# Fitting a nanobody to the helical face of an Hpt domain

The surface covered by this nanobody was a stretch of helices on an Hpt domain-containing protein from Gammaproteobacteria. It had a hydrophobic middle, with acidic side chains along one edge and a lysine at the far end.

Target: MTELSPRAQVLQAQLLRRYLDSIPEKLTQLADAWAVVQASAWSADSLARLKTPVHRLAGSAGSYGLEEVGLAARTLDASLKVSGPTPEQQDEIEQQLETLLCALAVAQKKT

Starting nanobody: EVQLVESGGGVVQPGGSLRLSCVASRISTILPRAAWYRQTPGNQRDWLATIRFAGRTRYADSVKGRFTVSRDNAKNTVYLQMNSLRPEDTALYYCRDEVLGYWGQGTLVTVSS

Here is the predicted structure of the unmutated complex.
Amino acid sequence: MTELSPRAQVLQAQLLRRYLDSIPEKLTQLADAWAVVQASAWSADSLARLKTPVHRLAGSAGSYGLEEVGLAARTLDASLKVSGPTPEQQDEIEQQLETLLCALAVAQKKT
Amino acid sequence: EVQLVESGGGVVQPGGSLRLSCVASRISTILPRAAWYRQTPGNQRDWLATIRFAGRTRYADSVKGRFTVSRDNAKNTVYLQMNSLRPEDTALYYCRDEVLGYWGQGTLVTVSS
């Protein structure tokens, strides 16, 4: 394992802190996007709107050591590739979204 | 830490209705899973209803058909609509964050003629 300098360790902790402090906003963005999915009866535009913040989490959470957030985000991101989801696919997306929101809430508690 | 604030309690006649609200008071926080409980003096808190983020609900048999839990994610609020109230519904009502285990301070509901 490569040892980080003391200054690099401080910078890494500061970046992690800022990421964790942004979790309330991330939760709100997901909730707002989900409300549009529900109101539009799962329109393609609303699903694309939800996918954007999910995709960003899938790409970023692992670099901050938030592996549960990353896994949940990647799982949901993959499911959001479909258009016109069937009722079964809708149930899977709902469950995966809840899993992601729970992982974010747990990560937020560590701050 | 998250703080939950219940409101909407009061005094009502049997057969009446009340709507309770639960909102995070310290910071605006989405509740991924929330629940309502109630407590009478000397007893444990009894679970009443749970609502998940996507809107799925579950109810205790004692309130099924009379109470409805709902949420408004734009307002970060969870509601409990209580209809056909009975004297035995008199209790202190609590909201709980079911993921993190935080409780509100409660709102009192009194059902009396």

Both structures and outcomes were computed, with each effect on binding inferred from a modelled complex and never measured. Numbering runs sequentially along each chain, with no antibody scheme.

At the start, the binder's CDR1 placed I30 against target L27 and A31, and P32 against target L101 and C102. In CDR2, F53 lay among target A31, W34, L97 and L101. Binder R33 and R52 formed salt bridges with target E98, and R56 with target D91 and E94. In CDR3, V99 met target C102, and L100 reached target V106 and K109.

All mutations were in the binder. Each mutant was built on, and compared with, the best design so far, called the template.

## Mutant 1

F53->R, A54->D and V99->T produced a large predicted loss. The mutant could not be placed reliably, leaving no new contacts to read. Plausibly, arginine suited the hydrophobic site around target W34 poorly, and aspartate was unwelcome near target E94.

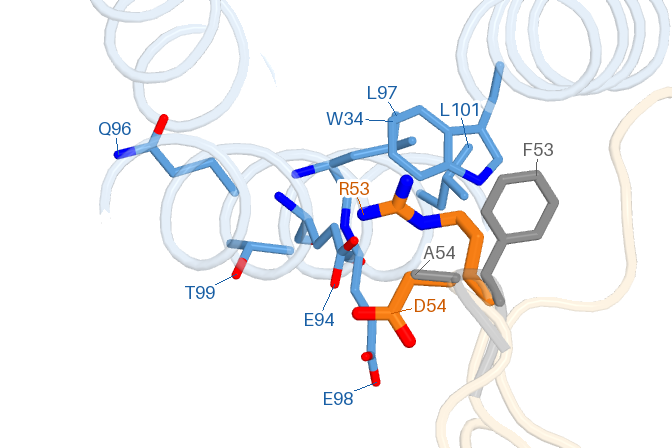
F53->R and A54->D laid onto the earlier pose near target W34, E94 and L101, with old side chains gray, new ones orange and target residues blue. Each close-up shows one of several predicted models, with close polar atoms joined by dashes; the discussion ignores those that don't recur across predictions.

## Mutant 2

P32->I, A54->V and G101->D gave a predicted gain and became the template. I32 kept proline's contacts with target L101 and C102 and added E98. V54 stayed against target W34 and E94 but lost alanine's backbone hydrogen bond to Q38. Binder D101 made no lasting contact. The branched side chains may have filled the interface better, though no mutation was tested alone.

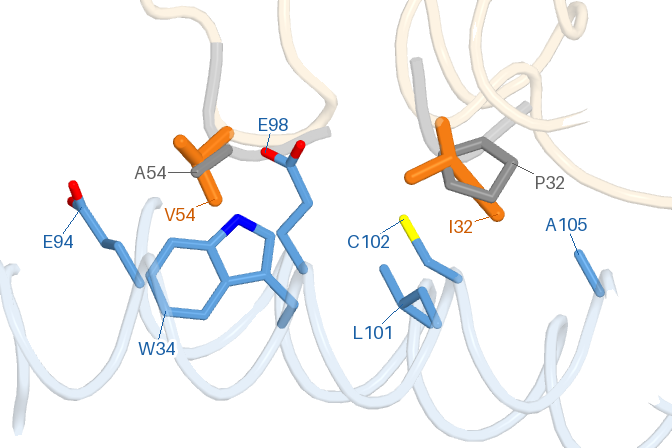
P32->I and A54->V with target W34, E94, E98, L101 and C102.

## Mutant 3

With I30->L and R52->S came a predicted gain, and both were carried forward. In CDR1, I30 had only grazed target A31 in the template, whereas L30 rested on target L27. Serine gave up arginine's salt bridge to target E98, but the backbone of binder F53 now hydrogen-bonded to that glutamate. A smaller residue at 52 perhaps let CDR2 settle more snugly.

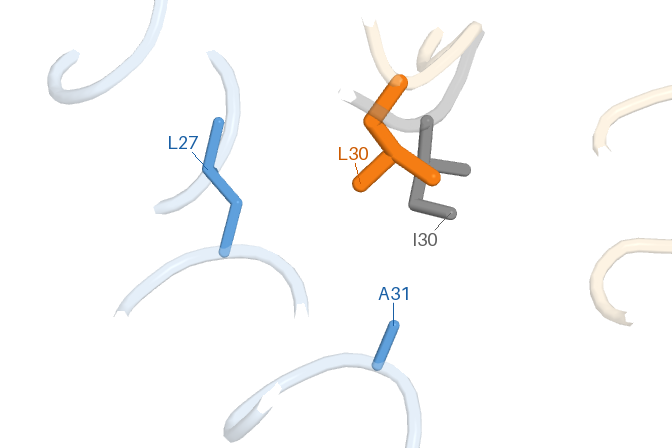
I30->L beside target L27 and A31.

## Mutant 4

R33->E, S52->N and L100->W led to a large predicted loss. E33 replaced a salt bridge with a like charge beside target E98, a likely source of repulsion, while N52 pressed against the same glutamate. W100 traded target A105 and V106 for Q108. A new salt bridge from binder D101 to target K109 did not compensate.

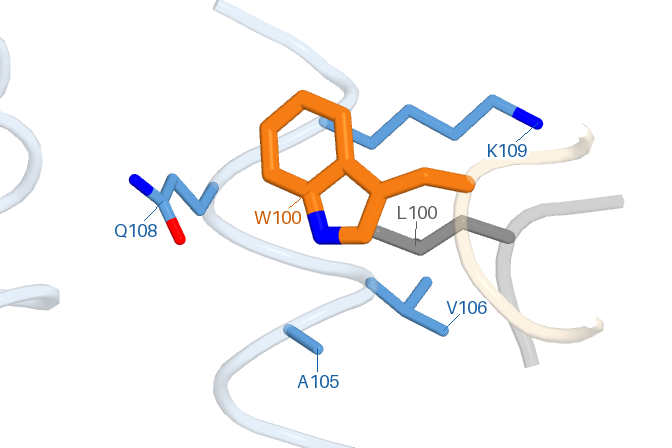
L100->W with target A105, V106, Q108 and K109.

## Mutant 5

The predicted loss from I32->A, F53->W and Y102->E was large. Alanine no longer reached target E98. W53 kept phenylalanine's hydrophobic partners and added target L30, but lost the backbone bond to E98. Binder E102 formed a salt bridge with target K109, while L100 lost its hydrogen bond there. The larger ring may have shifted the fit.

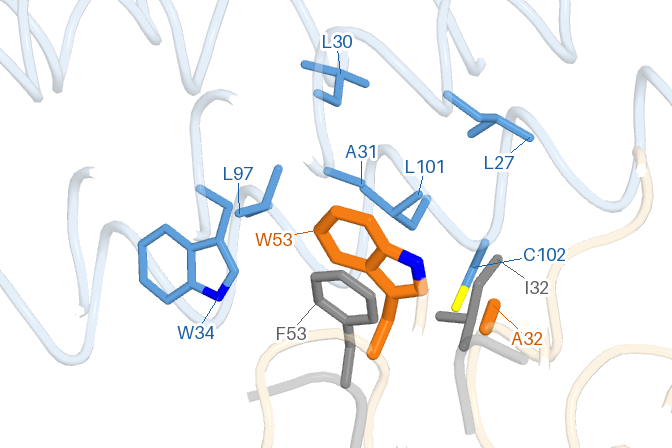
F53->W and I32->A among target A31, W34, L97, L101 and C102.

## Mutant 6

T29->V and V99->T brought a predicted loss. Binder position 29 stayed off the target, and threonine only brushed target C102, where valine had packed. CDR1 also rearranged: I32 lost its contacts, while binder L31 met target L27, L104 and A105. Either mutation could have caused the shift.

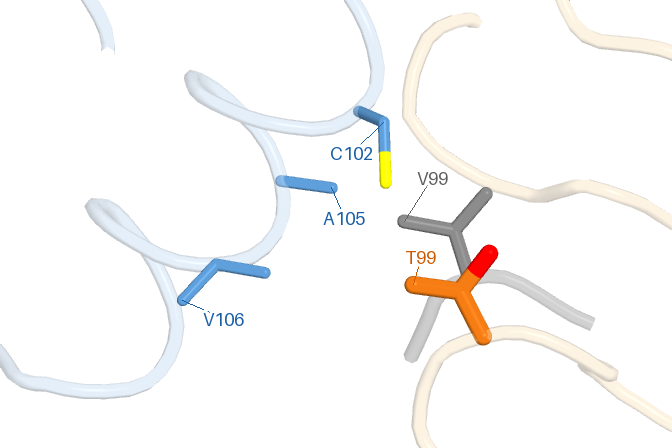
V99->T near target C102, A105 and V106.

## Mutant 7

S28->G with L100->T registered a predicted loss. Glycine in CDR1 made only glancing contacts, as serine had. T100 kept the backbone hydrogen bond to target K109 but gave up leucine's packing on A105, V106 and K109, probably because it was shorter and more polar. Binder I32 and F53 also lost contacts.

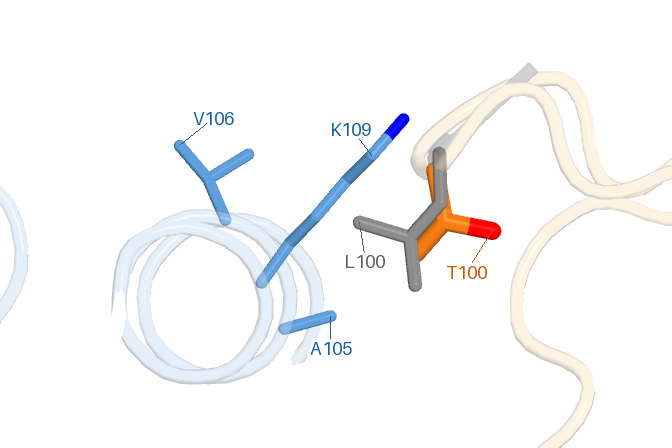
L100->T beside target A105, V106 and K109.

## Mutant 8

Combining S52->R, V54->I and L100->F yielded a predicted loss. Arginine regained its salt bridge to target E98, and I54 added target L97 and backbone bonds to W34 and Q38. However, binder F53 lost both L97 and its bond to E98, and F100 lacked leucine's bond to target K109. The additions may have cost F53 its seating.

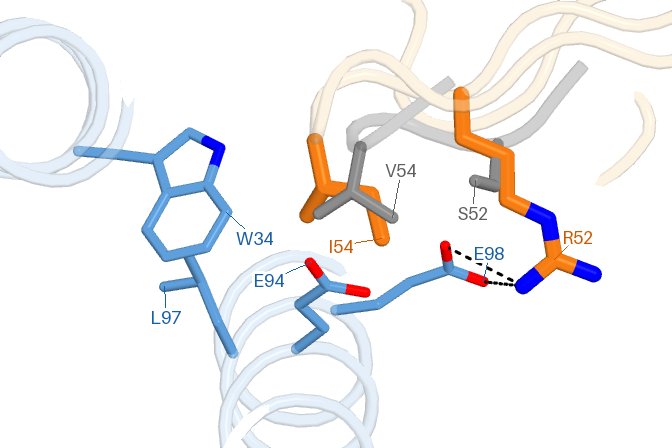
V54->I and S52->R with target W34, E94, L97 and E98.

## Mutant 9

For L30->F and F53->Y, the result was a predicted loss. F30 met target L27 just as leucine had. Y53 retained most of phenylalanine's contacts but lost target L97, and binder L100 slipped off target A105. Tyrosine's hydroxyl may have been awkward in such a nonpolar site.

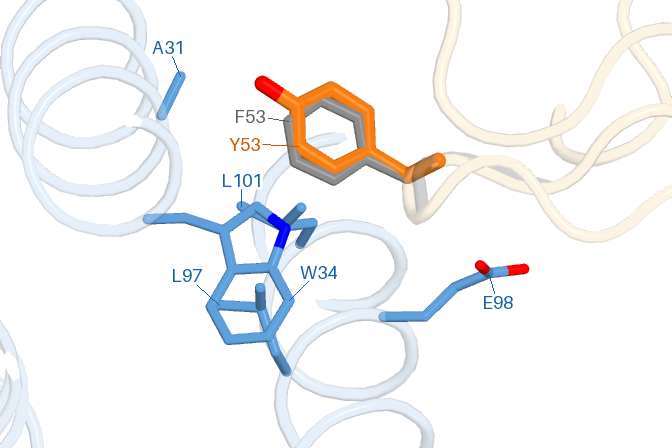
F53->Y among target A31, W34, L97, E98 and L101.

## Mutant 10

S28->G, A34->V and L100->T left predicted binding about level, and the template stayed. T100 again kept only its backbone bond to target K109, while binder L30 picked up target L101. The sole difference from mutant 7 was A34->V, which therefore seemed to offset that loss. Any help was presumably indirect, since binder position 34 had no stable target contact.

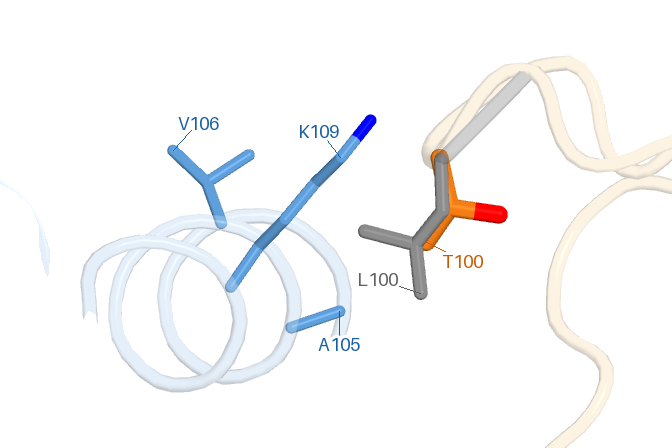
L100->T with target A105, V106 and K109.

## Mutant 11

A large predicted loss followed L30->I, F53->L and V99->I. I30 and I99 kept their predecessors' partners, target L27 and C102. L53 held target A31 and L101 but lost W34, L97 and the backbone bond to E98. Leucine apparently could not span the site as the aromatic ring had.

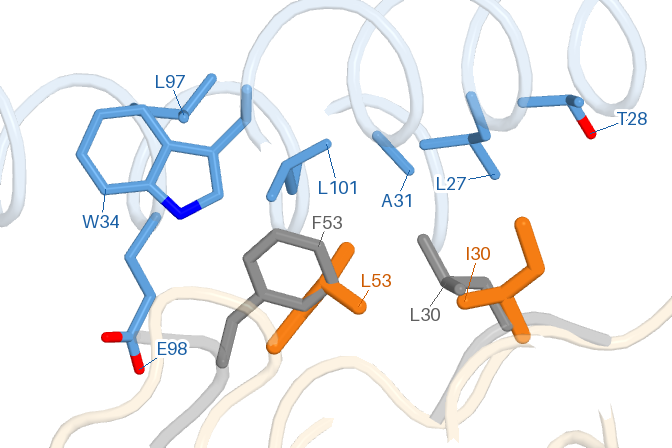
F53->L and L30->I near target L27, A31, W34, L97 and L101.

## Mutant 12

I32->Y and S52->K ended in a large predicted loss. Tyrosine left isoleucine's place on target E98, L101 and C102 for L27 and A105, perhaps too bulky to stay. K52 leaned on target E98 without forming a salt bridge, and neighbouring F53 came away from target W34 and L97.

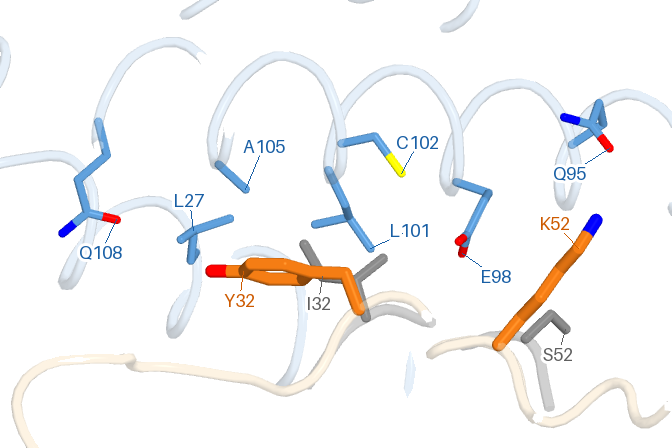
I32->Y and S52->K with target L27, E98, L101, C102 and A105.

## Mutant 13

Pairing V54->S with L100->T caused a predicted loss. S54 made a backbone bond to target Q38 but lost valine's contact with W34. T100 again shed leucine's packing. Both mutations removed nonpolar surface, which the hydrogen bond seemingly could not replace.

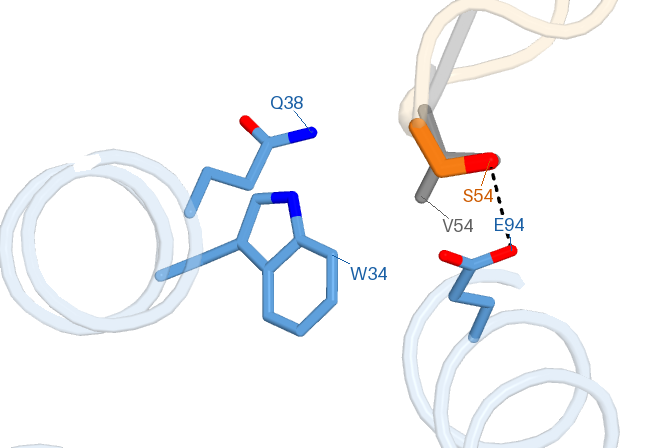
V54->S beside target W34, Q38 and E94.

## Mutant 14

L30->D, V99->F and L100->K drew a large predicted loss. D30 left target L27. F99 spread from target C102 onto A105 and V106, formerly leucine's partners, while K100 merely skimmed target Q108. Both charges probably suited their nonpolar sites badly, and the lysine may also have been repelled by target K109.

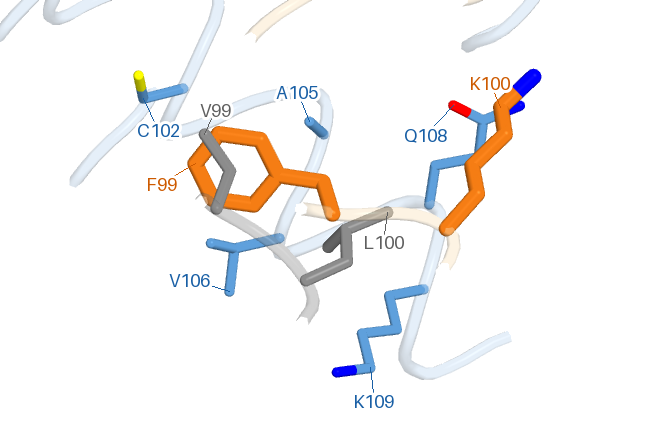
V99->F and L100->K with target C102, A105, V106, Q108 and K109.

## Mutant 15

The outcome of V54->I and Y102->D was a predicted loss. I54 kept valine's partners, target W34 and E94, and binder D102 grazed target K109 as tyrosine had. Binder F53 lost target L97, but otherwise the contacts explained little.

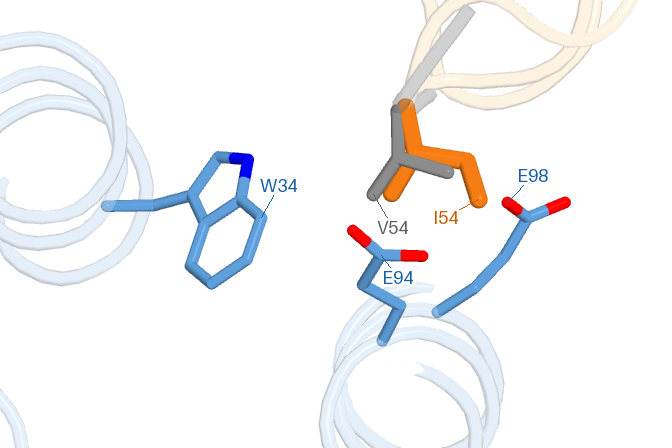
V54->I near target W34, E94 and E98.

## Mutant 16

L30->I, V54->S and L100->T together showed a predicted loss. I30 touched target A31 and L101 as well as L27, but S54 lost target W34 and T100 kept only its backbone bond. The broader CDR1 contact did not rescue the two polar mutations shared with mutant 13.

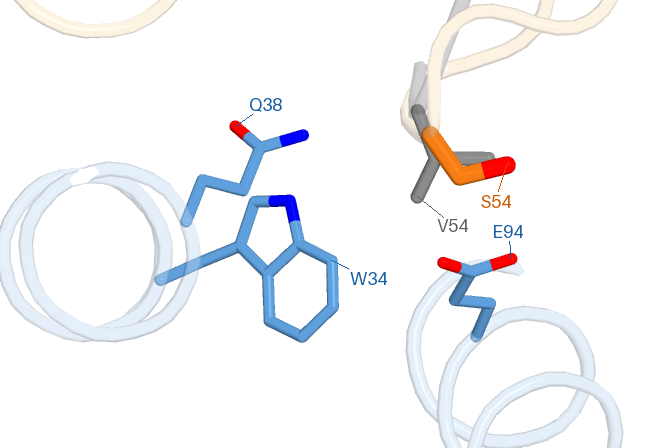
V54->S with target W34, Q38 and E94.

## Mutant 17

S52->V and Y102->D also came out as a predicted loss. Valine pressed on target E98, which serine had hardly reached, and binder F53 lost target L97, suggesting crowding in CDR2. Binder D102 made no persistent contact, despite a charge opposite to that of target K109.

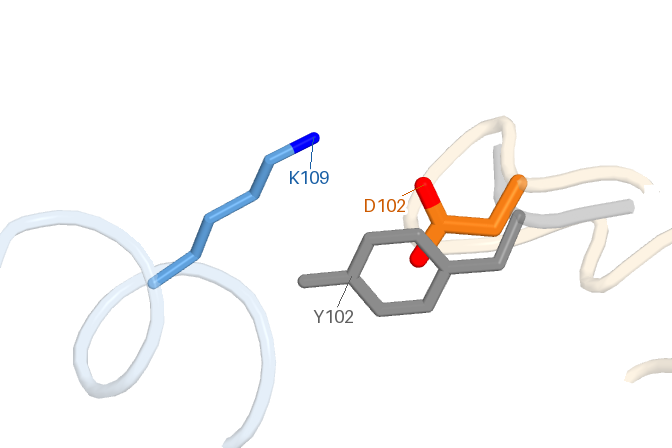
Y102->D and target K109.

## Mutant 18

From L30->F, I32->P and L100->A came a large predicted loss. F30 added target T28 and A31, but proline retained only target L101, and alanine only the backbone bond to target K109. Binder F53 lost its bond to target E98. Thinner packing in both CDR1 and CDR3 probably outweighed the added ring.

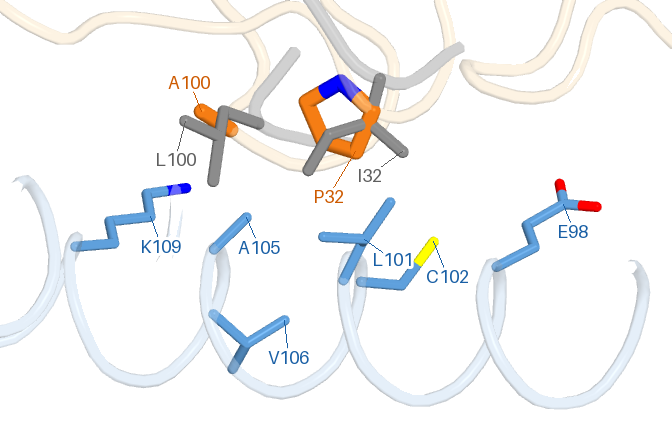
I32->P and L100->A with target E98, L101, C102, A105, V106 and K109.

## Mutant 19

L30->F, S52->T and V99->L resulted in a large predicted loss. F30 and L99 stayed on target L27 and C102, and T52 leaned on target E98 more than serine had. Yet binder I32 lost target E98 and C102, and F53 lost target L97. Extra bulk may have unseated these neighbours.

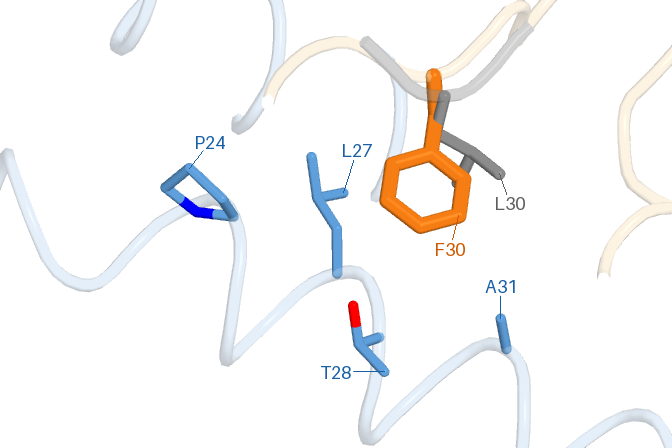
L30->F near target P24, L27, T28 and A31.

## What this target wants from a binder

The best design was mutant 3, carrying I30->L, P32->I, R52->S, A54->V and G101->D. It showed a large predicted gain over the start, with moderate confidence in the modelled interface.

Final nanobody: EVQLVESGGGVVQPGGSLRLSCVASRISTLLIRAAWYRQTPGNQRDWLATISFVGRTRYADSVKGRFTVSRDNAKNTVYLQMNSLRPEDTALYYCRDEVLDYWGQGTLVTVSS

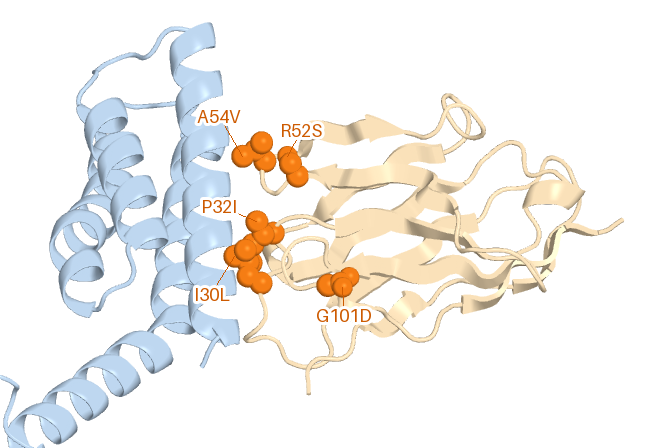
The final complex, with the target pale blue, the binder pale orange and side chains that differ from the start as orange spheres.

The predictions favored phenylalanine at binder position 53, spanning target A31, W34, L97 and L101. Around it they favored moderate aliphatic side chains: L30 on target L27, I32 on target L101 and C102, V54 on target W34, V99 on target C102, and L100 on target A105, V106 and K109. At the acidic edge, the best design kept R33 paired with target E98 and R56 with target D91 and E94, although R56 was never varied. A small serine was preferred at 52.

Because mutations came in groups, these preferences remain inferences. The predictions argued against charges on the hydrophobic patch, an acid facing target E98, extra bulk at binder 52 and any tested replacement of F53. New salt bridges did not rescue mutants that disturbed the central packing.